Side-chain changes in a nanobody directed at a halobacterial output domain

The surface covered by this nanobody spans helices, strands and connecting loops of a halobacterial output domain-containing protein from Natrialbaceae. It mixes acidic residues and arginines with prolines, tyrosines and small nonpolar side chains. All structures and binding effects described here were computed, and none was measured.

Target sequence: MHPALATAFDRIAAREGREPTALPPLYEAVDPEAVTALLESPAAVTVRFAYAGYVVVIGPDPLEVEVIDEDR

Starting nanobody (VHH) sequence: QVQLVETGGGLVQPGGSLRLSCTASGFTFDMHRMNWVRQAPGKGLEWLSRISAFSGRIKYADSVKGRFTISRDNAKNTLYLQMNSLQPDDTAVYFCAREAYDFDLRKYILDSWGQGTQVTVSS

Predicted complex (target, then binder):
Amino acid sequence: MHPALATAFDRIAAREGREPTALPPLYEAVDPEAVTALLESPAAVTVRFAYAGYVVVIGPDPLEVEVIDEDR
Amino acid sequence: QVQLVETGGGLVQPGGSLRLSCTASGFTFDMHRMNWVRQAPGKGLEWLSRISAFSGRIKYADSVKGRFTISRDNAKNTLYLQMNSLQPDDTAVYFCAREAYDFDLRKYILDSWGQGTQVTVSS
């Protein structure tokens, strides 16, 4: 798994008070290999997806990871 | 087909308690935030509470904070609302609602609702 995806998953797990392995499988939201390929491309790419009530934003710098829970 | 079925409503005296259940089917329950919403006679919808997919984040409307407790059992695909210290103003139809991401609106919305269960608080 790409480090940025792992970072996002760890933050979601922390907010849920759970181990990352207890969360719903990531592939139910995104293809982890496709995301990795996009983030490793030479172009500046931002990936945004919804997962388990959160919105994850990665890039254009692969170290830029944001996890948004849109409280209302 | 997504289905949400509320049970546990009924008639209760002021100061009493009820526990509502909402059984979910037709979707991956632990991928969704879940909500309770009520509608009092002749009134609009009032959001009450939301629980995250694994119960790590919970929110309440001020009107029910301290009296109501939301919980879920993902193994049983069931959402709960424990209601204590009930008063006549709590009389309403109580709805269970699933939260899902809407690509057109680019936000989470309440996209699926149960039929509701009637709660009546009366002397």

Residues are numbered sequentially along each chain, not by an antibody scheme. In the starting model, the binder's CDR1 loop lay against target P24, E28, Y51 and G53. CDR2 reached from target E16 and its neighbours to D69 and D71, while CDR3 met the region from target A50 to V55. Each variant was made from, and compared with, the best design so far, called the reference.

Variant 1. F54V, in CDR2, made predicted affinity fall sharply. Binder F54 had rested against target E16, R18, A22, L23 and P24, with backbone hydrogen bonds to E16 and R18. With valine, the nanobody could not be placed reliably on the target. The shorter side chain probably filled too little of this patch, and F54 was retained.

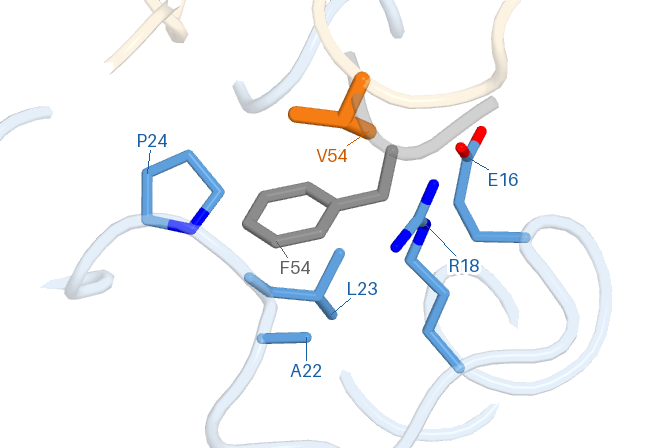
F54V is shown with the old side chain in gray, the new one in orange, and target E16, R18, A22, L23 and P24 in blue. Dashes in these pictures mark polar contacts in a single prediction; only those that persist from model to model count as bonds in the text.

Variant 2. G56K, also in CDR2, came out far behind in the prediction. The backbone of binder G56 had hydrogen-bonded to target E16, whereas the lysine variant had no dependable binding position. Glycine fits tight spaces and permits unusual backbone angles, and either property may have mattered here. The reference was unchanged.

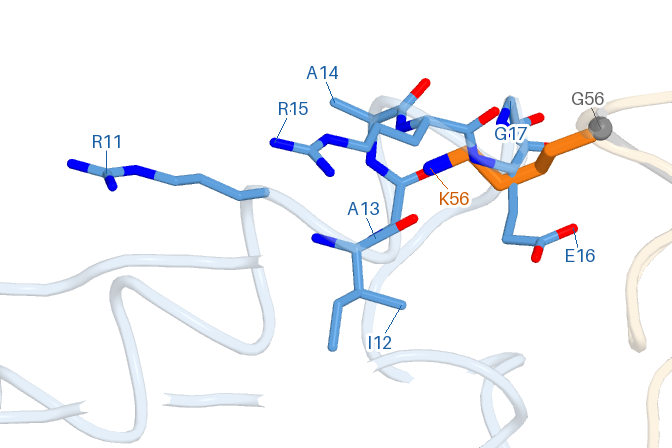
G56K is laid onto the earlier design's pose beside target residues R11 to G17.

Variant 3. Y108F, in CDR3, was predicted to be advantageous and became the reference. Binder Y108 had contacted target G53 and Y54, hydrogen-bonding to their backbone, and had formed a backbone hydrogen bond with target R72. Phenylalanine lost these bonds and lay against target G53, V55, D69 and E70. A buried hydroxyl must repay the cost of leaving water, and the ring may have settled more comfortably without one.

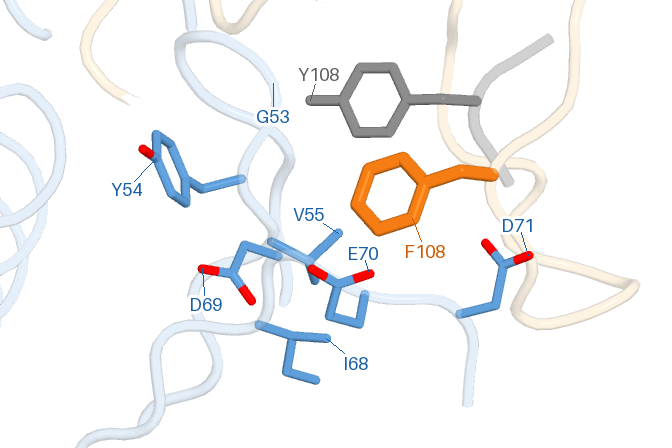
Y108F is shown with target G53 to V55 and I68 to D71.

Variant 4. R33A, in CDR1, was predicted to be severely damaging and was dropped. Binder R33 had hydrogen-bonded to the backbone of target D69, but alanine made no consistent contact. The loss probably reflected both arginine's reach and the value of its positive charge near the acidic end of the target chain.

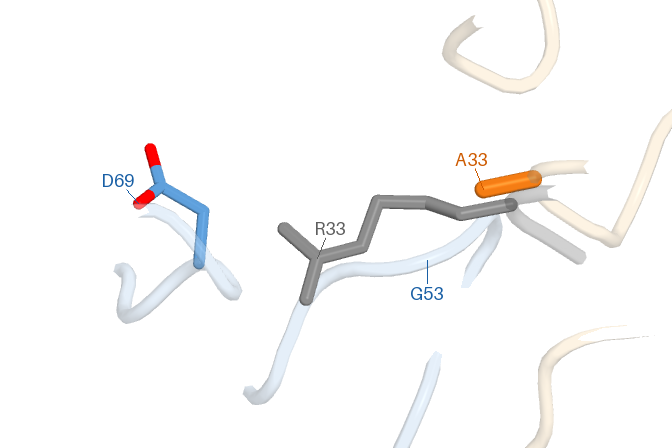
R33A appears with target G53 and D69.

Variant 5. With S52D in CDR2, predicted affinity fell steeply. Binder S52 had formed a hydrogen bond to target E16, and the aspartate variant gave no trustworthy model of the complex. Replacing a hydrogen-bond donor with a carboxylate beside a glutamate plausibly turned attraction into repulsion. Serine stayed.

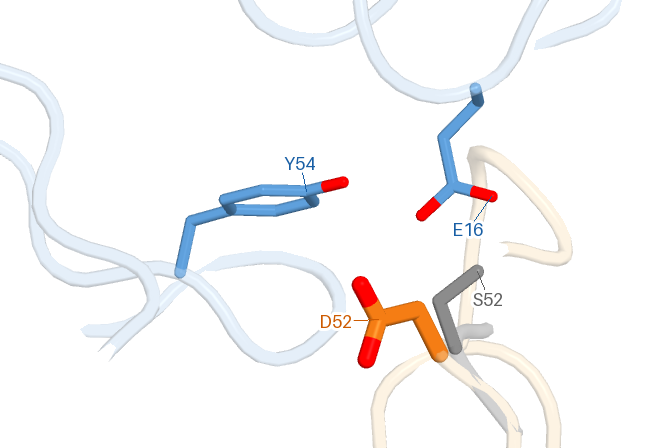
S52D is laid onto the earlier design's pose with target E16 and Y54.

Variant 6. F54D finished far behind the reference in the prediction and was set aside. The binder's phenylalanine had covered target E16, R18, L23 and P24, while aspartate left the binding position uncertain. A short, charged side chain would be expected to cover leucine and proline poorly, and it might also repel target E16.

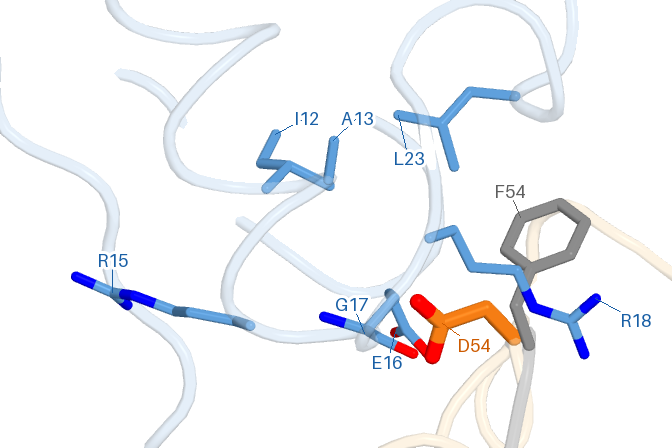
F54D is laid onto the earlier design's pose near target residues including R15, E16, R18 and L23.

Variant 7. G56E caused a large fall in predicted affinity, so glycine remained. The reference had a backbone hydrogen bond from binder G56 to target E16, but the variant could not be positioned with confidence. Since lysine had also fared badly, charge alone was an unlikely explanation, and limited room or backbone geometry seemed more probable.

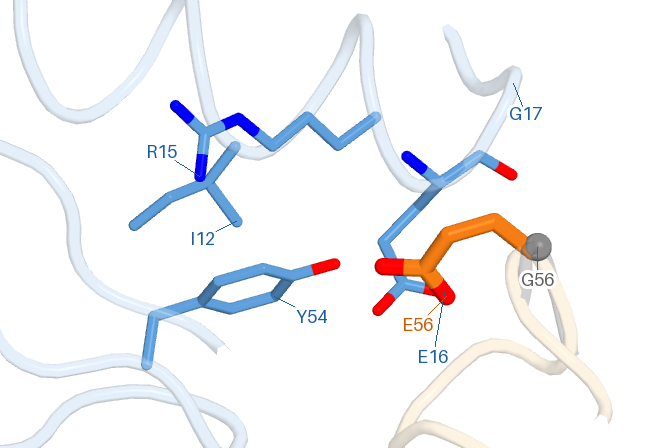
G56E is laid onto the earlier design's pose with target I12, R15, E16, G17 and Y54.

Variant 8. Predicted affinity rose with D30T, in CDR1, and the change was carried forward with Y108F. Binder D30 had held a negative charge close to target E28. Threonine only grazed target P24 and A52, so the gain probably came more from relieving repulsion than from forming new contacts.

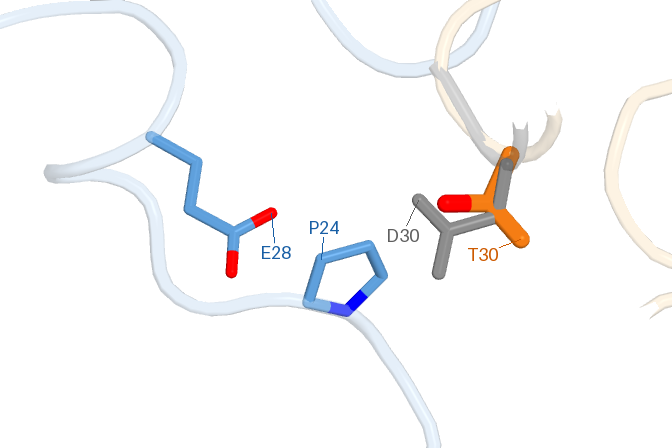
D30T is shown beside target P24 and E28.

Variant 9. M31F, at the next CDR1 position, was predicted to be strongly damaging. Binder M31 had fitted against target P24, E28 and Y51. Phenylalanine kept the P24 and E28 contacts and the backbone-to-backbone hydrogen bond with target G53, but lost Y51. A rigid ring may have been unable to follow the surface as flexible methionine did. Methionine was kept.

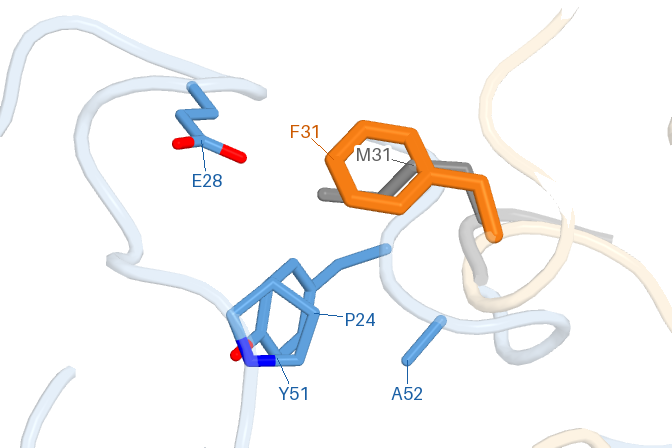
M31F appears with target P24, E28, Y51 and A52.

Variant 10. R57K, in CDR2, was predicted to be tolerated, leaving the reference unchanged. Both side chains formed a salt bridge with target D69. Arginine had also touched target R15, at the cost of bringing like charges together. Lysine gave up both the contact and the repulsion, effects that may have roughly cancelled.

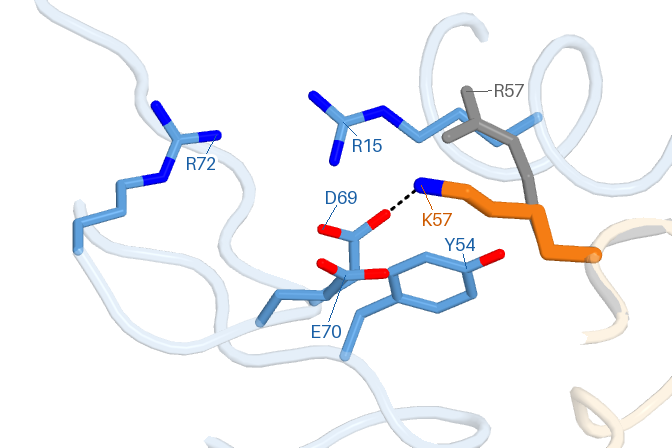
R57K is shown with target R15, Y54, D69, E70 and R72.

Variant 11. F54I came out ahead in the prediction and joined the reference. Isoleucine kept contact with target E16, R18 and L23, exchanged P24 for A22, and lost phenylalanine's backbone hydrogen bonds. Elsewhere, binder T30 settled against target P24, binder S55 switched its backbone hydrogen bond from target E16 to R18, and binder R57 gained a hydrogen bond to target Y54. Binder F108 lost contact with target V55. Larger than valine but more compact than phenylalanine, isoleucine may have filled the patch while allowing its neighbours a better fit.

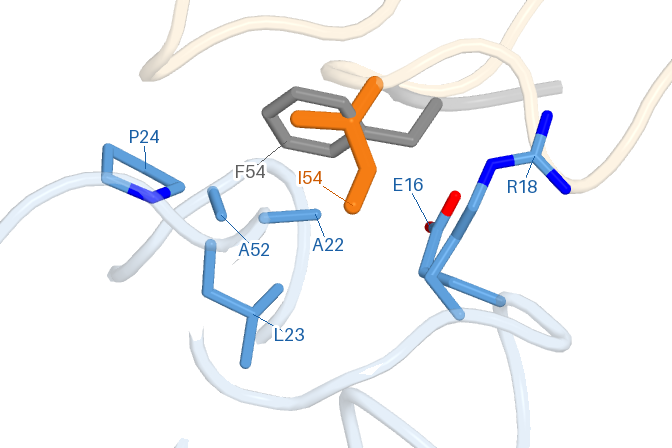
F54I is shown with target E16, R18, A22, L23, P24 and A52.

Variant 12. A53D, in CDR2, lowered predicted affinity greatly and was not kept. Like the binder's alanine, aspartate touched target A52, but it also brought a negative charge close to target E16. As with S52D, repulsion from this glutamate was a likely cause.

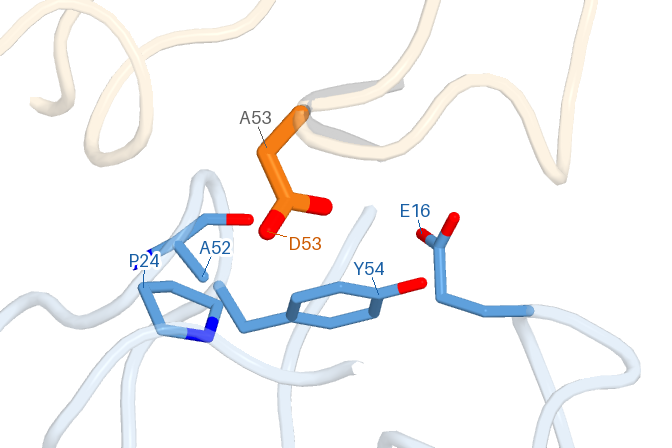
A53D appears with target E16, P24, A52 and Y54.

Variant 13. M31Q came out about level in the prediction, and the reference retained methionine. Glutamine gave up the packing against target P24, E28 and Y51, kept the backbone bond with target G53, and added a hydrogen bond to the backbone of target A52. That bond may have offset the lost packing. Together with M31F, this suggested that a flexible, unbranched shape mattered more here than hydrophobicity.

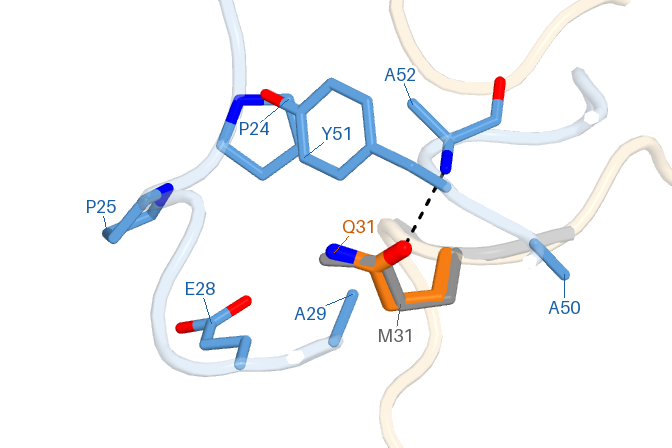
M31Q is shown with target residues including P24, E28, Y51 and A52.

Variant 14. G56K, now made in the reference carrying I54, was predicted to be highly damaging and was discarded. Lysine touched target E16 and G17 but lost glycine's backbone hydrogen bond to E16. Binder T28 and I54 gained hydrogen bonds to target E28 and E16, respectively. However, binder I54 and S55 lost their interactions with target R18, and binder R57 lost its bond to target Y54. Making room for lysine apparently disturbed the surrounding loop.

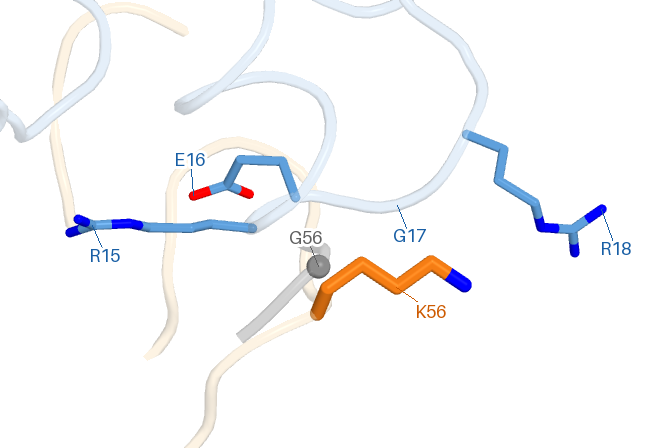
G56K is shown beside target R15, E16, G17 and R18.

Variant 15. R106D, in CDR3, raised predicted affinity and entered the reference. Binder R106 had sat near the similarly charged target R48, whereas aspartate formed a salt bridge with it. The charge reversal probably replaced repulsion with attraction. The contrast with the aspartates tried in CDR2 illustrated how the value of a charge depends on its immediate neighbours.

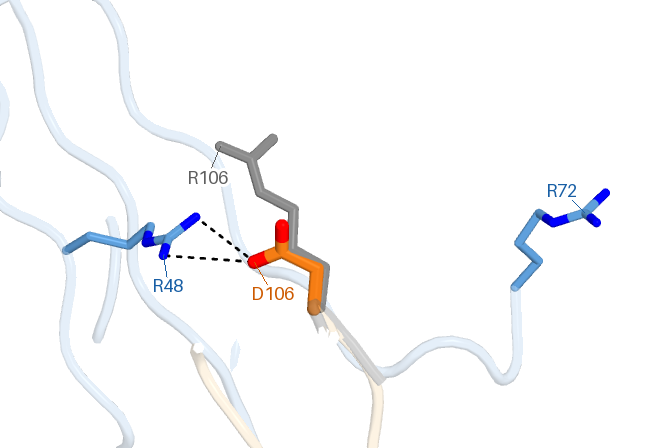
R106D appears with target R48 and R72.

Variant 16. G56K, made in the reference carrying D106, fell far behind in the prediction. Lysine again touched target E16 in place of glycine's backbone hydrogen bond. Binder F103 gained contact with target V55, but binder R50 lost its salt bridge to target D71 and binder R57 its hydrogen bond to target Y54. The new CDR3 charge pair did not appear to ease the constraint in CDR2, and glycine was retained.

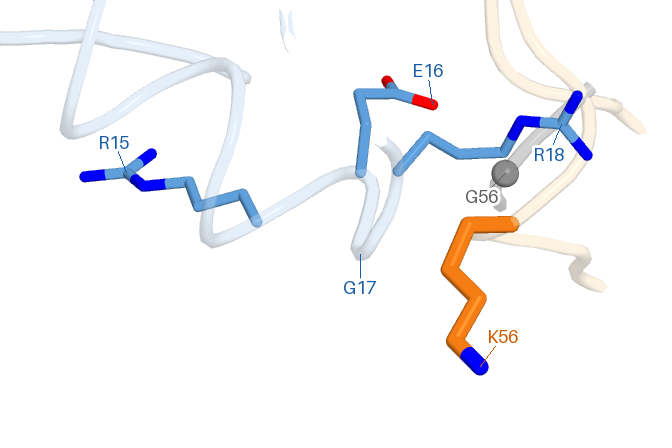
G56K is drawn with target residues R15 to R18.

Variant 17. With I54Y, predicted affinity fell markedly, and isoleucine stayed. The binder's tyrosine contacted target E16, R18, L23 and P24, restored backbone hydrogen bonds to E16 and R18, and hydrogen-bonded to the backbone of A22, which isoleucine had simply touched. Binder S55 also regained its bond to target E16. However, binder T30, R57 and F108 lost their respective interactions with target P24, Y54 and G53, and R57 came close to the positive charge of target R15. The bulky ring may have gained local bonds at the expense of the wider fit.

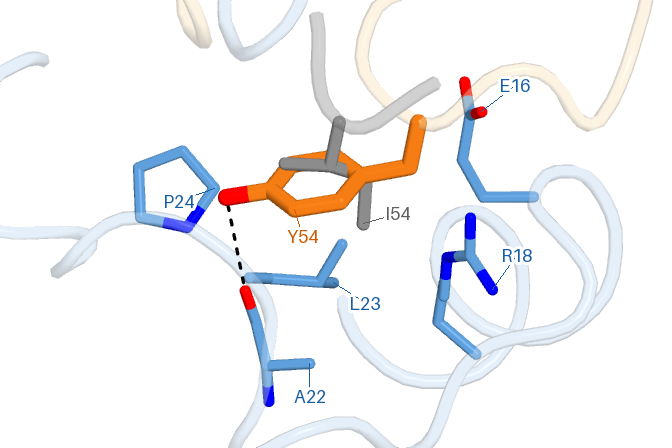
I54Y is shown with target E16, R18, A22, L23 and P24.

The best design overall was variant 15, carrying D30T/F54I/R106D/Y108F. It came out far ahead of the starting nanobody in the prediction, and its interface was modelled with confidence.

Final sequence: QVQLVETGGGLVQPGGSLRLSCTASGFTFTMHRMNWVRQAPGKGLEWLSRISAISGRIKYADSVKGRFTISRDNAKNTLYLQMNSLQPDDTAVYFCAREAYDFDLDKFILDSWGQGTQVTVSS

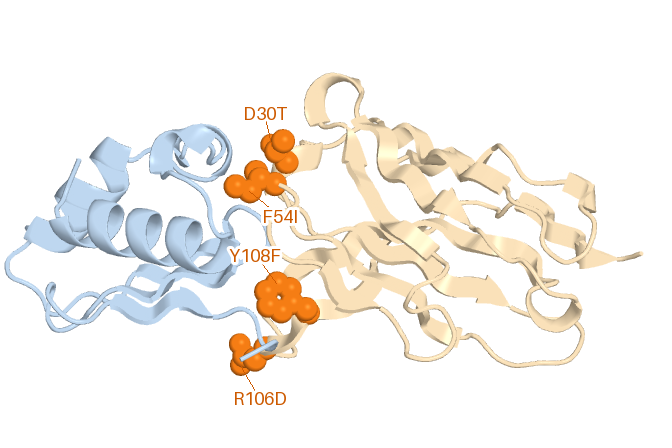
The final complex is shown with the target in pale blue, the binder in pale orange, and the side chains that differ from the start as orange spheres.

Against this target, the predictions favored a closely fitted CDR2 around target E16. That meant serine at binder position 52 for its hydrogen bond, alanine at 53, glycine at 56, and a medium-sized hydrophobic isoleucine at 54 against target E16, R18, A22 and L23. Positive side chains suited the target's acidic end, where binder R33 and R50 paired with target D71, and either arginine or lysine at binder position 57 paired with target D69.

In CDR1, the predictions favored neutral threonine at 30 and a flexible methionine or glutamine at 31. In CDR3, they favored aspartate at 106 opposite target R48 and phenylalanine over tyrosine at 108. Binder Y101 and F103, which were not varied, covered target V55 and R48 to A50. The features predicted to be worth avoiding were acidic side chains near target E16 or E28, a positive charge facing target R48, and, on the binder, loss of R33, a long charged side chain at 56, a rigid ring at 31, and an undersized, acidic or aromatic residue at 54.